Client: What is the starting design, and how does it sit on its target?

The target is apoptosis inhibitor 5 from Striga asiatica, possibly a single domain of it: MAGSHASEAYLARLHASAFGKAVGSAQMIPKFFKHFPELSEQALDQHISLCEDEELGVLVQAIRGLPLFCKDTPEHLVKIVDILGQLLIAGDIVERDAVHKALTTLLRQDVKSKF

The binder is an antibody Fv: VH: QVQLVQSGAEVKKPGSSVKVSCKASGGSFRSYVYSWVRQAPGQGLEWMGGIMAVYGTANYAQKFQGRVTITADESTSTAYMELSSLRSEDTAVYYCARYKPLGPRARIRVWGKGTTVTVSS VL: QSVLTQPPSVSAAPGQKVTISCSGSSSYVNLAYLSWYQQLPGTAPKLLIYDRGFRASGIPDRFSGSKSGTSATLGITGLQTGDEADYYCGTLDRSRPYTLVFGGGTKLTVL

The two are predicted to dock like this:
């Protein structure tokens, strides 16, 4: 039952993430992702929506958080790399800089944990 | 705060063309799909076409194929829609709108205010 | 009929609740990524609800969205006269690049 209350709090955060708290949500969604596998699809979808945010601070924070979705759940790696690849090609200079940092983080994680 | 600033209202004669502009003010341009959606008086929203700004690749609704051209100019952060061979039924408000195409979604957070085009003899 | 089907109108009294449906069964439309737009008289559409029922910035919690099967629903509670508007559902049609599809719109009257 303790997991059910924490799961409800995380779900509430996903639903509130677009209401003026988006930078905080860009940090929290990936940080706690591994603890709520039943919400993984919703959490990932909402975080990707933050990568589309019009506010630059939200956007950059969201992009930099993408590697955390793969840290303990490697089944998302292909999806995350695909998103980073799209942003690397299509993004502006600030987005591409965030992608380069995210890719460095991802490679560091992948070498240590995935093999 | 990105705004999509559209060109002003136009009155056109049948058979002529109109070109509406849509400038992305205060933010990024290249990573978005720019869509054109029109609305005739008392009618619903009608998608006309869209362009991925960074690639310059456009796609059009079948109804407008051959009459509509959508372009994007990254240097001025401006998307354009040109509709030719105008008819009276082309009288409408023309909206530009944009979304970032990450995955299978399109949520339009930003709409232009619309450009009224009146086609009359 | 359009790929997304909405009732042409709904009405209710101030303070009441209404729901507006949006039905679509095409394999090229995923209702998990459907958005709802409000168009007040004389204005451009405004994003209300996106994806799995997430509210856009600044939208009060009396607006809600859900989906079940081939149908999505916009819910509005505590109706106000200022909610009188046209409401559209919209999403990608994945059969072609960059293609948006909208429902026909629903006129909400607050009586």
């Amino acid at each position: 039952m303790a997991g059910s209350h924490a799961s409800e709090a995380y779900l509430a955060r996903l639903h509130a993430s677009a209401f003026g708290k988006a930078v905080g949500s860009a940090q929290m969604i990936p940080k706690f992702f591994k603890h709520f596998p039943e919400l993984s699809e919703q959490a990932l979808d909402q975080h990707i929506s933050l990568c589309e945010d019009e506010e630059l601070g939200v956007l950059v924070q969201a992009i930099r958080g993408l590697p955390l979705f793969c840290k303990d759940t490697p089944e998302h790696l292909v999806k995350i790399v695909d998103i980073l690849g799209q942003l690397l090609i299509a993004g502006d200079i600030v987005e591409r800089d965030a992608v380069h940092k995210a890719l460095t983080t991802l490679l560091r994680q992948d070498v240590k944990s995935k093999f | 705060q990105v705004q999509l600033v559209q060109s002003g209202a136009e009155v056109k004669k049948p058979g002529s063309s109109v070109k509406v502009s849509c400038k992305a003010s205060g933010g990024s341009f290249r990573s978005y799909v720019y869509s054109w959606v029109r609305q005739a008086p008392g009618q619903g929203l009608e998608w006309m076409g869209g362009i991925m700004a960074v690639y310059g690749t456009a796609n059009y609704a079948q109804k407008f194929q051959g009459r509509v051209t959508i372009t994007a100019d990254e240097s001025t952060s401006t998307a354009y829609m040109e509709l030719s061979s105008l008819r009276s039924e082309d009288t409408a408000v023309y909206y530009c709108a944009r979304y970032k195409p990450l995955g299978p979604r399109a949520r339009i957070r930003v709409w232009g205010k619309g450009t009224t085009v009146t086609v009359s003899s | 009929q359009s790929v997304l089907t909405q009732p042409p109108s709904v009405s209710a009294a101030p303070g009441q609740k209404v729901t507006i449906s949006c039905s679509g069964s095409s394999s090229y439309v995923n209702l998990a990524y459907l958005s709802w737009y409000q168009q007040l008289p004389g204005t451009a559409p405004k994003l209300l609800i996106y994806d799995r029922g997430f509210r856009a910035s600044g939208i009060p919690d009396r607006f809600s969205g859900s989906k079940s099967g081939t149908s999505a629903t916009l819910g509005i509670t505590g109706l106000q006269t200022g909610d009188e508007a046209d409401y559209y559902c919209g999403t990608l049609d994945r059969s072609r690049p960059y293609t948006l599809v909208f429902g026909g719109g629903t006129k909400l009257t607050v009586l």

Consultant: The structures and binding effects I describe are a model's predictions, presumably reasonable, but never measured. Binder residues carry HC or LC, for heavy or light chain, and are numbered sequentially along each chain. All other residues belong to the target.

HC CDR3 lies against an acidic, largely helical surface. HC Arg98 pairs with Glu54, HC Lys100 with Glu95, HC Arg105 with Asp45 and Glu52, and HC Arg107 with Glu52. HC Leu102 nestles among Ile48, Cys51 and Leu87, while HC Arg30 hydrogen-bonds to the backbone from Ile89 to Gly91. In LC CDR2, LC Arg52 pairs with Glu41 and Asp45, and LC Phe54 rests on Leu14, His15 and Gln46.

Client: What does LC p.Ser57Arg do, in CDR2?

Consultant: The predicted effect is positive. Serine only grazes Ala18 and Phe19, whereas arginine lies against Phe19 and forms a salt bridge with Asp53. Its long stem and charged tip probably suit this pairing of ring and acid. The variant becomes the parent sequence.

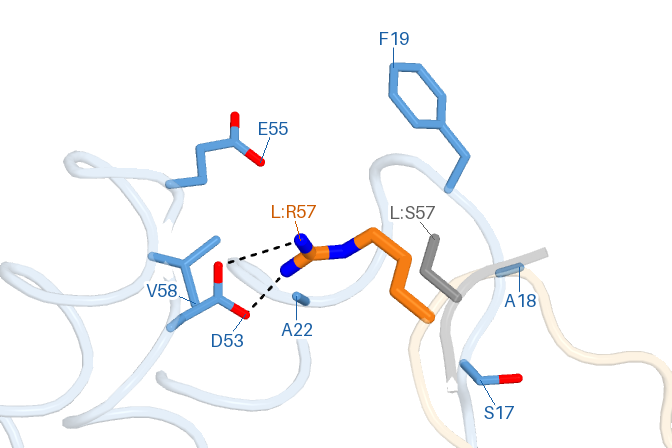
LC p.Ser57Arg, with the old side chain in gray, the new in orange, and target residues including Phe19 and Asp53 in blue. In every panel, a dashed line is a polar contact in that particular model; some don't hold up in repeat predictions, and the text doesn't count them.

Client: What about HC p.Arg98His with LC p.Arg52Phe + p.Phe54Met?

Consultant: Computed binding goes down sharply. The salt bridges from HC Arg98 to Glu54 and from LC Arg52 to Glu41 and Asp45 vanish, and neither replacement finds a lasting contact. LC Met54 keeps Gln46 and reaches Ser17, but gives up His15 and Gln42. Losing positive charge against an acidic surface is a plausible cause, though the replacements cannot be separated.

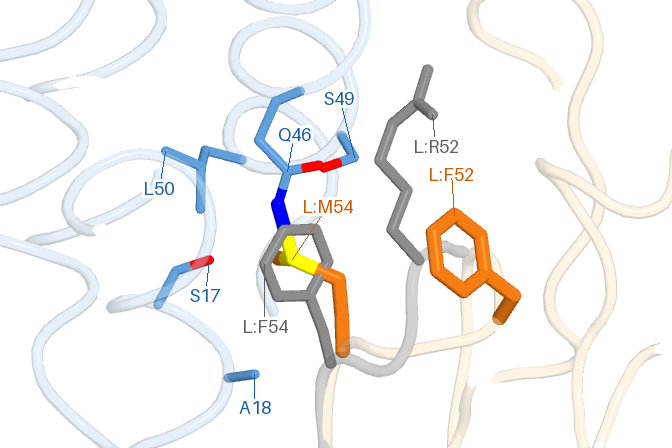
LC p.Arg52Phe + p.Phe54Met near Ser17 and Gln46, with the old binder laid onto the new pose.

Client: And HC p.Arg98Asp + p.Leu102His with LC p.Asp51Tyr?

Consultant: This is expected to be a much weaker binder. It has no reliable placement on the target, so its contacts are unknown. Aspartate may repel Glu54, and histidine may be too polar for the Ile48 and Leu87 patch. LC Asp51 only brushes Asp45 in the parent sequence.

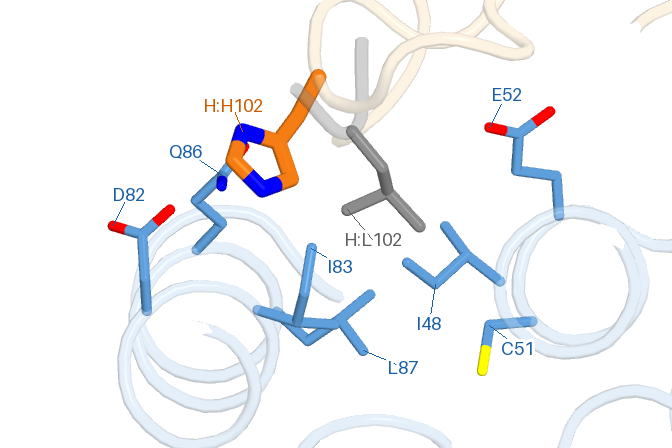
HC p.Leu102His laid onto the earlier design's pose, near Ile48, Cys51 and Leu87.

Client: How does HC p.Arg30Lys fare, in CDR1?

Consultant: It is predicted to impair binding. Arginine hydrogen-bonds to the backbone of Ala90 and Gly91, while lysine merely skims Ile89 and Gly91. The charge is unchanged, so arginine's reach and broad hydrogen-bonding tip probably matter here.

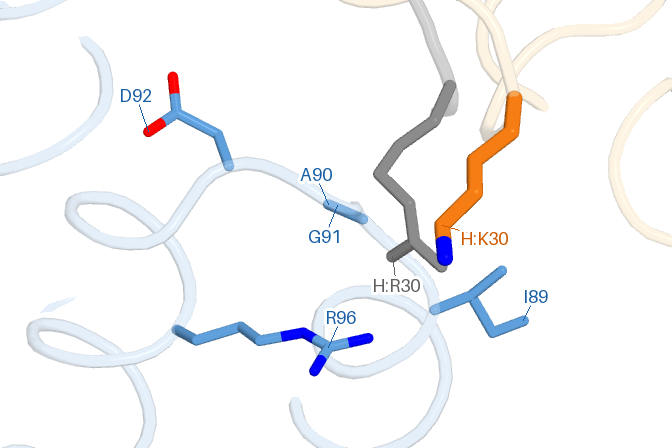
HC p.Arg30Lys beside Ile89, Ala90 and Gly91.

Client: What happens with HC p.Tyr99Phe + p.Arg107Ala and LC p.Arg57Ser?

Consultant: The variant is predicted to bind more weakly. Restoring LC Ser57 gives up Phe19 and Asp53, and HC Ala107 loses arginine's contacts with Ser49 and Glu52. HC position 99 has no persistent contact either way. Undoing the earlier gain could explain the result, so the alanine's share is unclear.

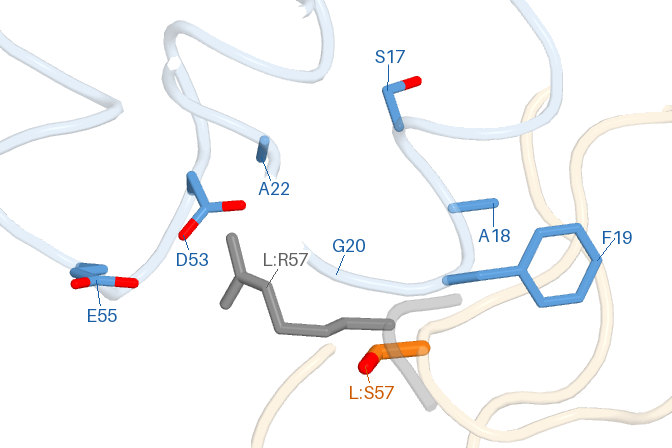
LC p.Arg57Ser near Ala18, Phe19 and Asp53.

Client: And HC p.Arg107Asn alone?

Consultant: Computed binding is essentially unchanged. Asparagine hardly reaches Glu52, so that salt bridge goes, but HC Arg105 now pairs with Glu52 and HC Arg109 leans against it. These neighbours seem to compensate. The parent sequence stays as it is.

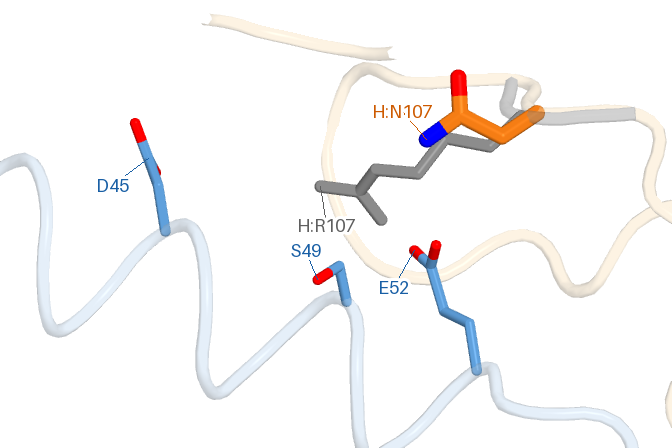
HC p.Arg107Asn near Asp45, Ser49 and Glu52.

Client: What about HC p.Lys100Arg + p.Arg107His?

Consultant: Here the predicted effect is negative. HC Arg100 keeps the Glu95 salt bridge and adds a hydrogen bond to the Cys51 backbone. HC His107 trades its salt bridge with Glu52 for a hydrogen bond. Since asparagine sheds that charge without apparent cost, the contacts do not clearly explain the decline.

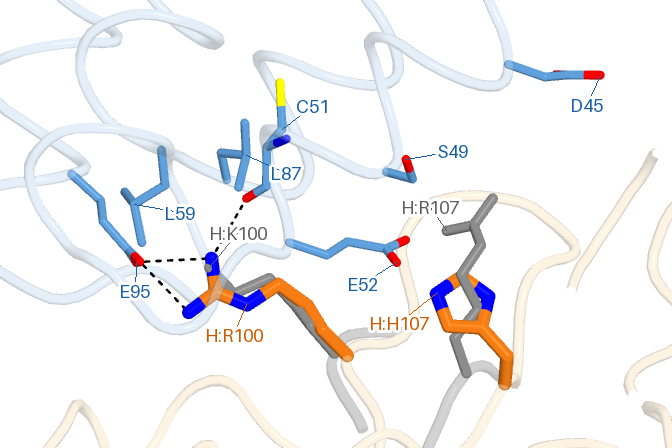
HC p.Lys100Arg + p.Arg107His near Cys51, Glu52 and Glu95.

Client: How about HC p.Tyr32Phe, in CDR1, with the framework replacement LC p.Tyr50Leu?

Consultant: The predicted effect is about neutral. Either ring at HC position 32 only grazes Glu54. LC Leu50 loses tyrosine's hydrogen bonds to Gln46 and Ser49, while LC Gly58 gains a backbone hydrogen bond with Ala18. Neither hydroxyl appears essential, but the variant is not carried forward.

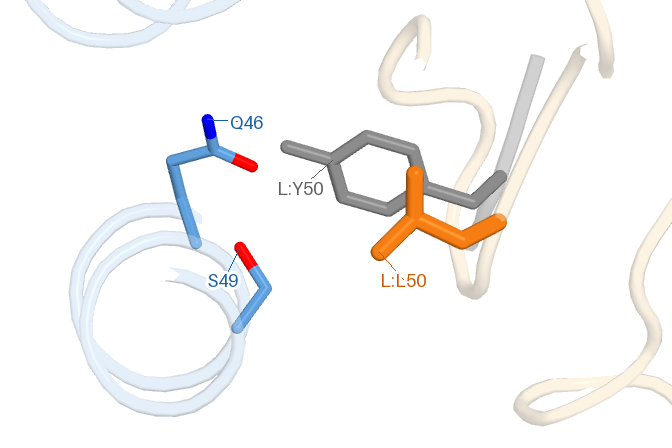
LC p.Tyr50Leu beside Gln46 and Ser49.

Client: What does LC p.Gly53Ala do, in CDR2?

Consultant: Computed binding goes down. Glycine just brushes His15, and alanine makes no lasting contact. Next door, however, LC Arg52 loses its salt bridges with Glu41 and Asp45. Glycine may permit a backbone shape that aims this arginine at the target.

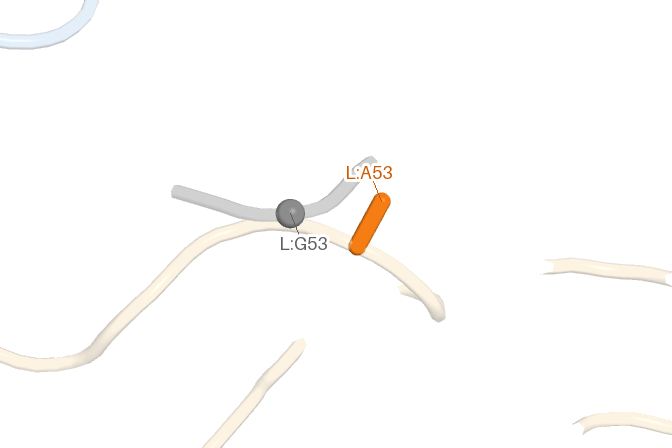
LC p.Gly53Ala, with no target residue close enough to be drawn.

Client: And HC p.Leu102Asp with LC p.Tyr33Glu + p.Phe54Val?

Consultant: These are predicted to impair binding severely, and no dependable pose emerges. Aspartate would put charge against Ile48 and Leu87, glutamate would face Asp45 where tyrosine hydrogen-bonds to it, and valine would cover less of His15 and Gln46. Any of these could contribute.

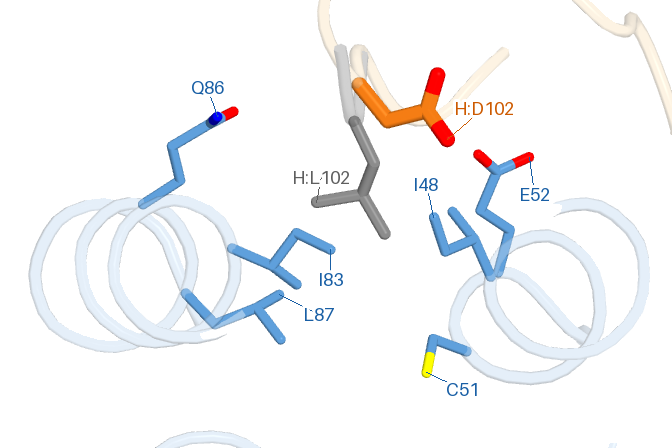
HC p.Leu102Asp near Ile48, Glu52 and Leu87.

Client: What about HC p.Arg107Asn with LC p.Tyr50Asn + p.Arg94Lys?

Consultant: The combination is predicted to bind more tightly. HC Asn107 hydrogen-bonds to Glu52, and LC Asn50 keeps the hydrogen bond to Ser49 while dropping Gln46. LC position 94, in CDR3, stays out of steady contact. HC Arg105 gains Ser49 and switches its salt bridge from Asp45 to Glu52, and HC Arg109 bonds to the Glu52 backbone. Smaller polar residues may let these arginines settle, but HC p.Arg107Asn alone is neutral, so no single replacement gets the credit. This is the new parent sequence.

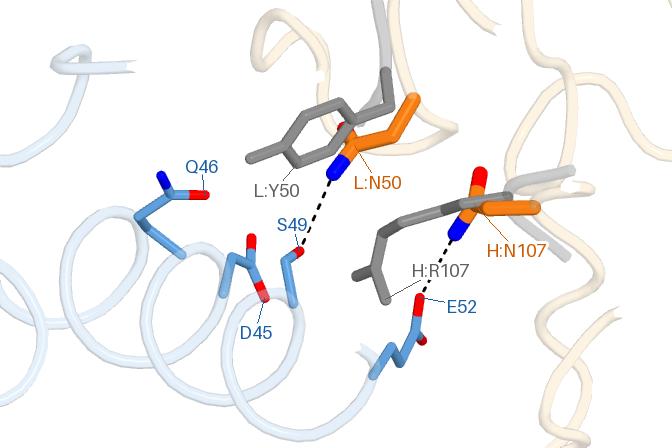
HC p.Arg107Asn and LC p.Tyr50Asn near Gln46, Ser49 and Glu52.

Client: How does HC p.Ile108Phe, in CDR3, fare with LC p.Leu31Ser, in CDR1?

Consultant: It is expected to be a stronger binder, and both replacements join the parent sequence. Neither position steadily touches the target, before or after. HC Arg105 gains a hydrogen bond to the Asp45 backbone, and HC Arg30 no longer sits near the like-charged Arg96. An indirect effect on loop shape is possible, though unproven.

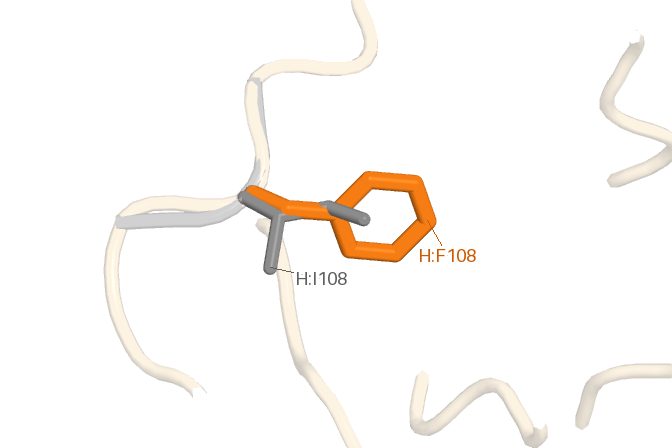
HC p.Ile108Phe, with no target residue near enough to be shown.

Client: And HC p.Arg98Leu?

Consultant: The predicted effect is strongly negative. Leucine cannot replace the salt bridge to Glu54, and HC Lys100 also loses its hydrogen bond to the Cys51 backbone. This replacement stands alone, so it suggests that the arginine anchors the loop. That also fits the variants carrying histidine or aspartate here.

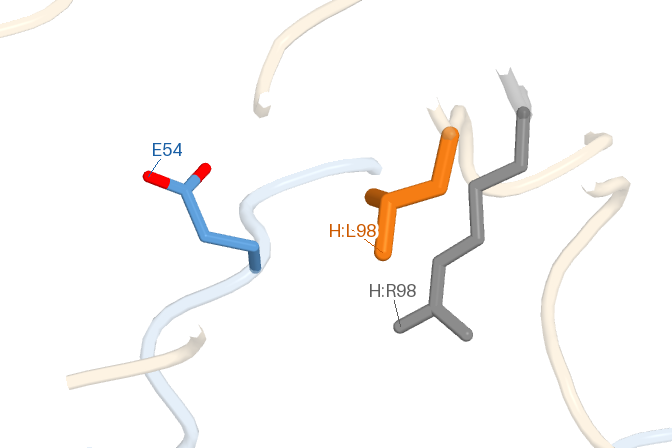
HC p.Arg98Leu beside Glu54.

Client: What of HC p.Leu102Met + p.Arg109His with LC p.Arg57Lys?

Consultant: This variant is predicted to bind more weakly. HC Met102 keeps Ile48 and Leu87 but leaves Cys51 and Glu52. HC His109 retains a hydrogen bond to Glu52, without arginine's salt bridge or its bonds to the Ser49 and Glu52 backbone. LC Lys57 pairs with Asp53 and Glu55 but lets go of Phe19. Each gives something up, and their shares are unknown.

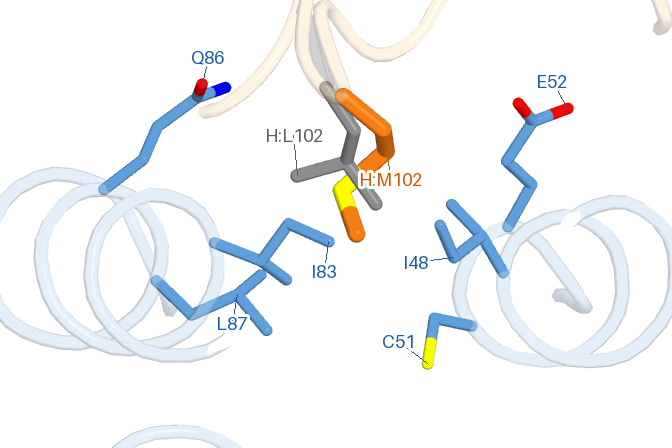
HC p.Leu102Met among Ile48, Cys51, Glu52 and Leu87.

Client: What does HC p.Ala53Pro do, in CDR2?

Consultant: It is predicted to impair binding. Neither residue has a steady target contact, but HC Ser31 leaves Ile89, and the hydrogen bonds from HC Lys100 to Cys51 and HC Asn107 to Glu52 disappear. New bonds to Gly91 and Asp92 apparently do not compensate. Proline's rigid backbone may shift neighbouring loops.

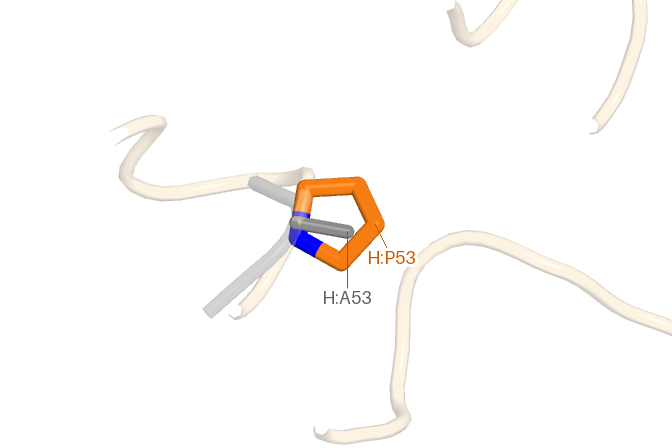
HC p.Ala53Pro, with no target residue within drawing range.

Client: And HC p.Tyr99Ser with LC p.Leu34Ile + p.Leu92Lys?

Consultant: Computed binding goes down. None of these positions holds the target directly, before or after, yet HC Lys100 loses its bond to Cys51 and HC Leu102 slips off Ile48. The replaced residues may help support HC CDR3, though which one matters is unresolved.

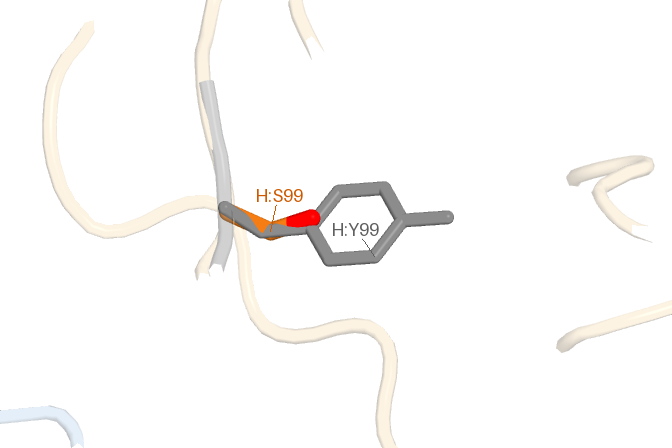
HC p.Tyr99Ser, with no target residue close enough to appear.

Client: How about LC p.Phe54Trp?

Consultant: It is expected to be a weaker binder. Tryptophan keeps Leu14, His15 and Gln46 but loses Gln42 and Asp45, and the backbone hydrogen bond between LC Gly58 and Ser17 goes too. The larger ring probably fits less well between these helices.

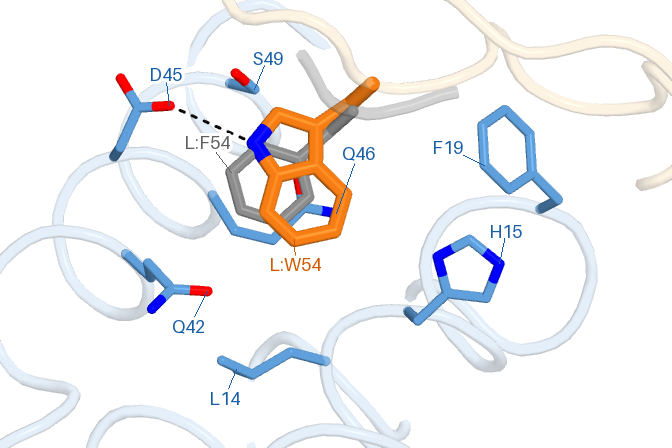
LC p.Phe54Trp among Leu14, His15, Gln42, Asp45 and Gln46.

Client: Which design comes out best overall?

Consultant: The parent sequence carrying HC p.Arg107Asn + p.Ile108Phe and LC p.Leu31Ser + p.Tyr50Asn + p.Ser57Arg + p.Arg94Lys. It is predicted to bind far more tightly than the starting design, with a confidently modelled interface.

Its sequence is: VH: QVQLVQSGAEVKKPGSSVKVSCKASGGSFRSYVYSWVRQAPGQGLEWMGGIMAVYGTANYAQKFQGRVTITADESTSTAYMELSSLRSEDTAVYYCARYKPLGPRANFRVWGKGTTVTVSS VL: QSVLTQPPSVSAAPGQKVTISCSGSSSYVNSAYLSWYQQLPGTAPKLLINDRGFRARGIPDRFSGSKSGTSATLGITGLQTGDEADYYCGTLDKSRPYTLVFGGGTKLTVL

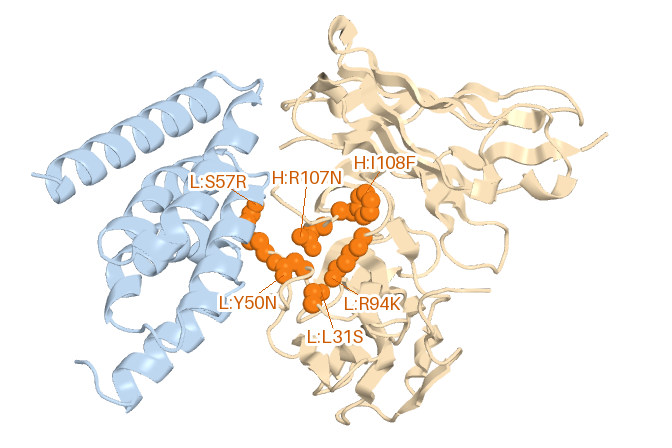
The whole final complex, with the target in pale blue, the binder in pale orange and side chains that differ from the start as orange spheres.

Client: So what does this target want from a binder?

Consultant: The predictions favor well-placed positive charge. The clearest cases are HC Arg98 against Glu54 and LC Arg57 against Asp53 and Phe19. HC Lys100, HC Arg105, HC Arg109 and LC Arg52 also meet acids, namely Glu95, Glu52 and Asp45. HC Arg30 is preferred to lysine along the backbone near Gly91. Charge is not needed everywhere, since asparagine serves at HC position 107 and LC position 50.

They also favor phenylalanine at LC position 54, against Leu14, His15 and Gln46, and leucine at HC position 102, against Ile48 and Leu87, although that leucine is only ever replaced in combination.

The models argue against removing HC Arg98, pointing acids at this acidic face, putting polar groups on the hydrophobic patch, or enlarging LC Phe54. They also disfavor disturbing residues that probably shape the loops, such as LC Gly53 and HC Ala53, however little these touch the target.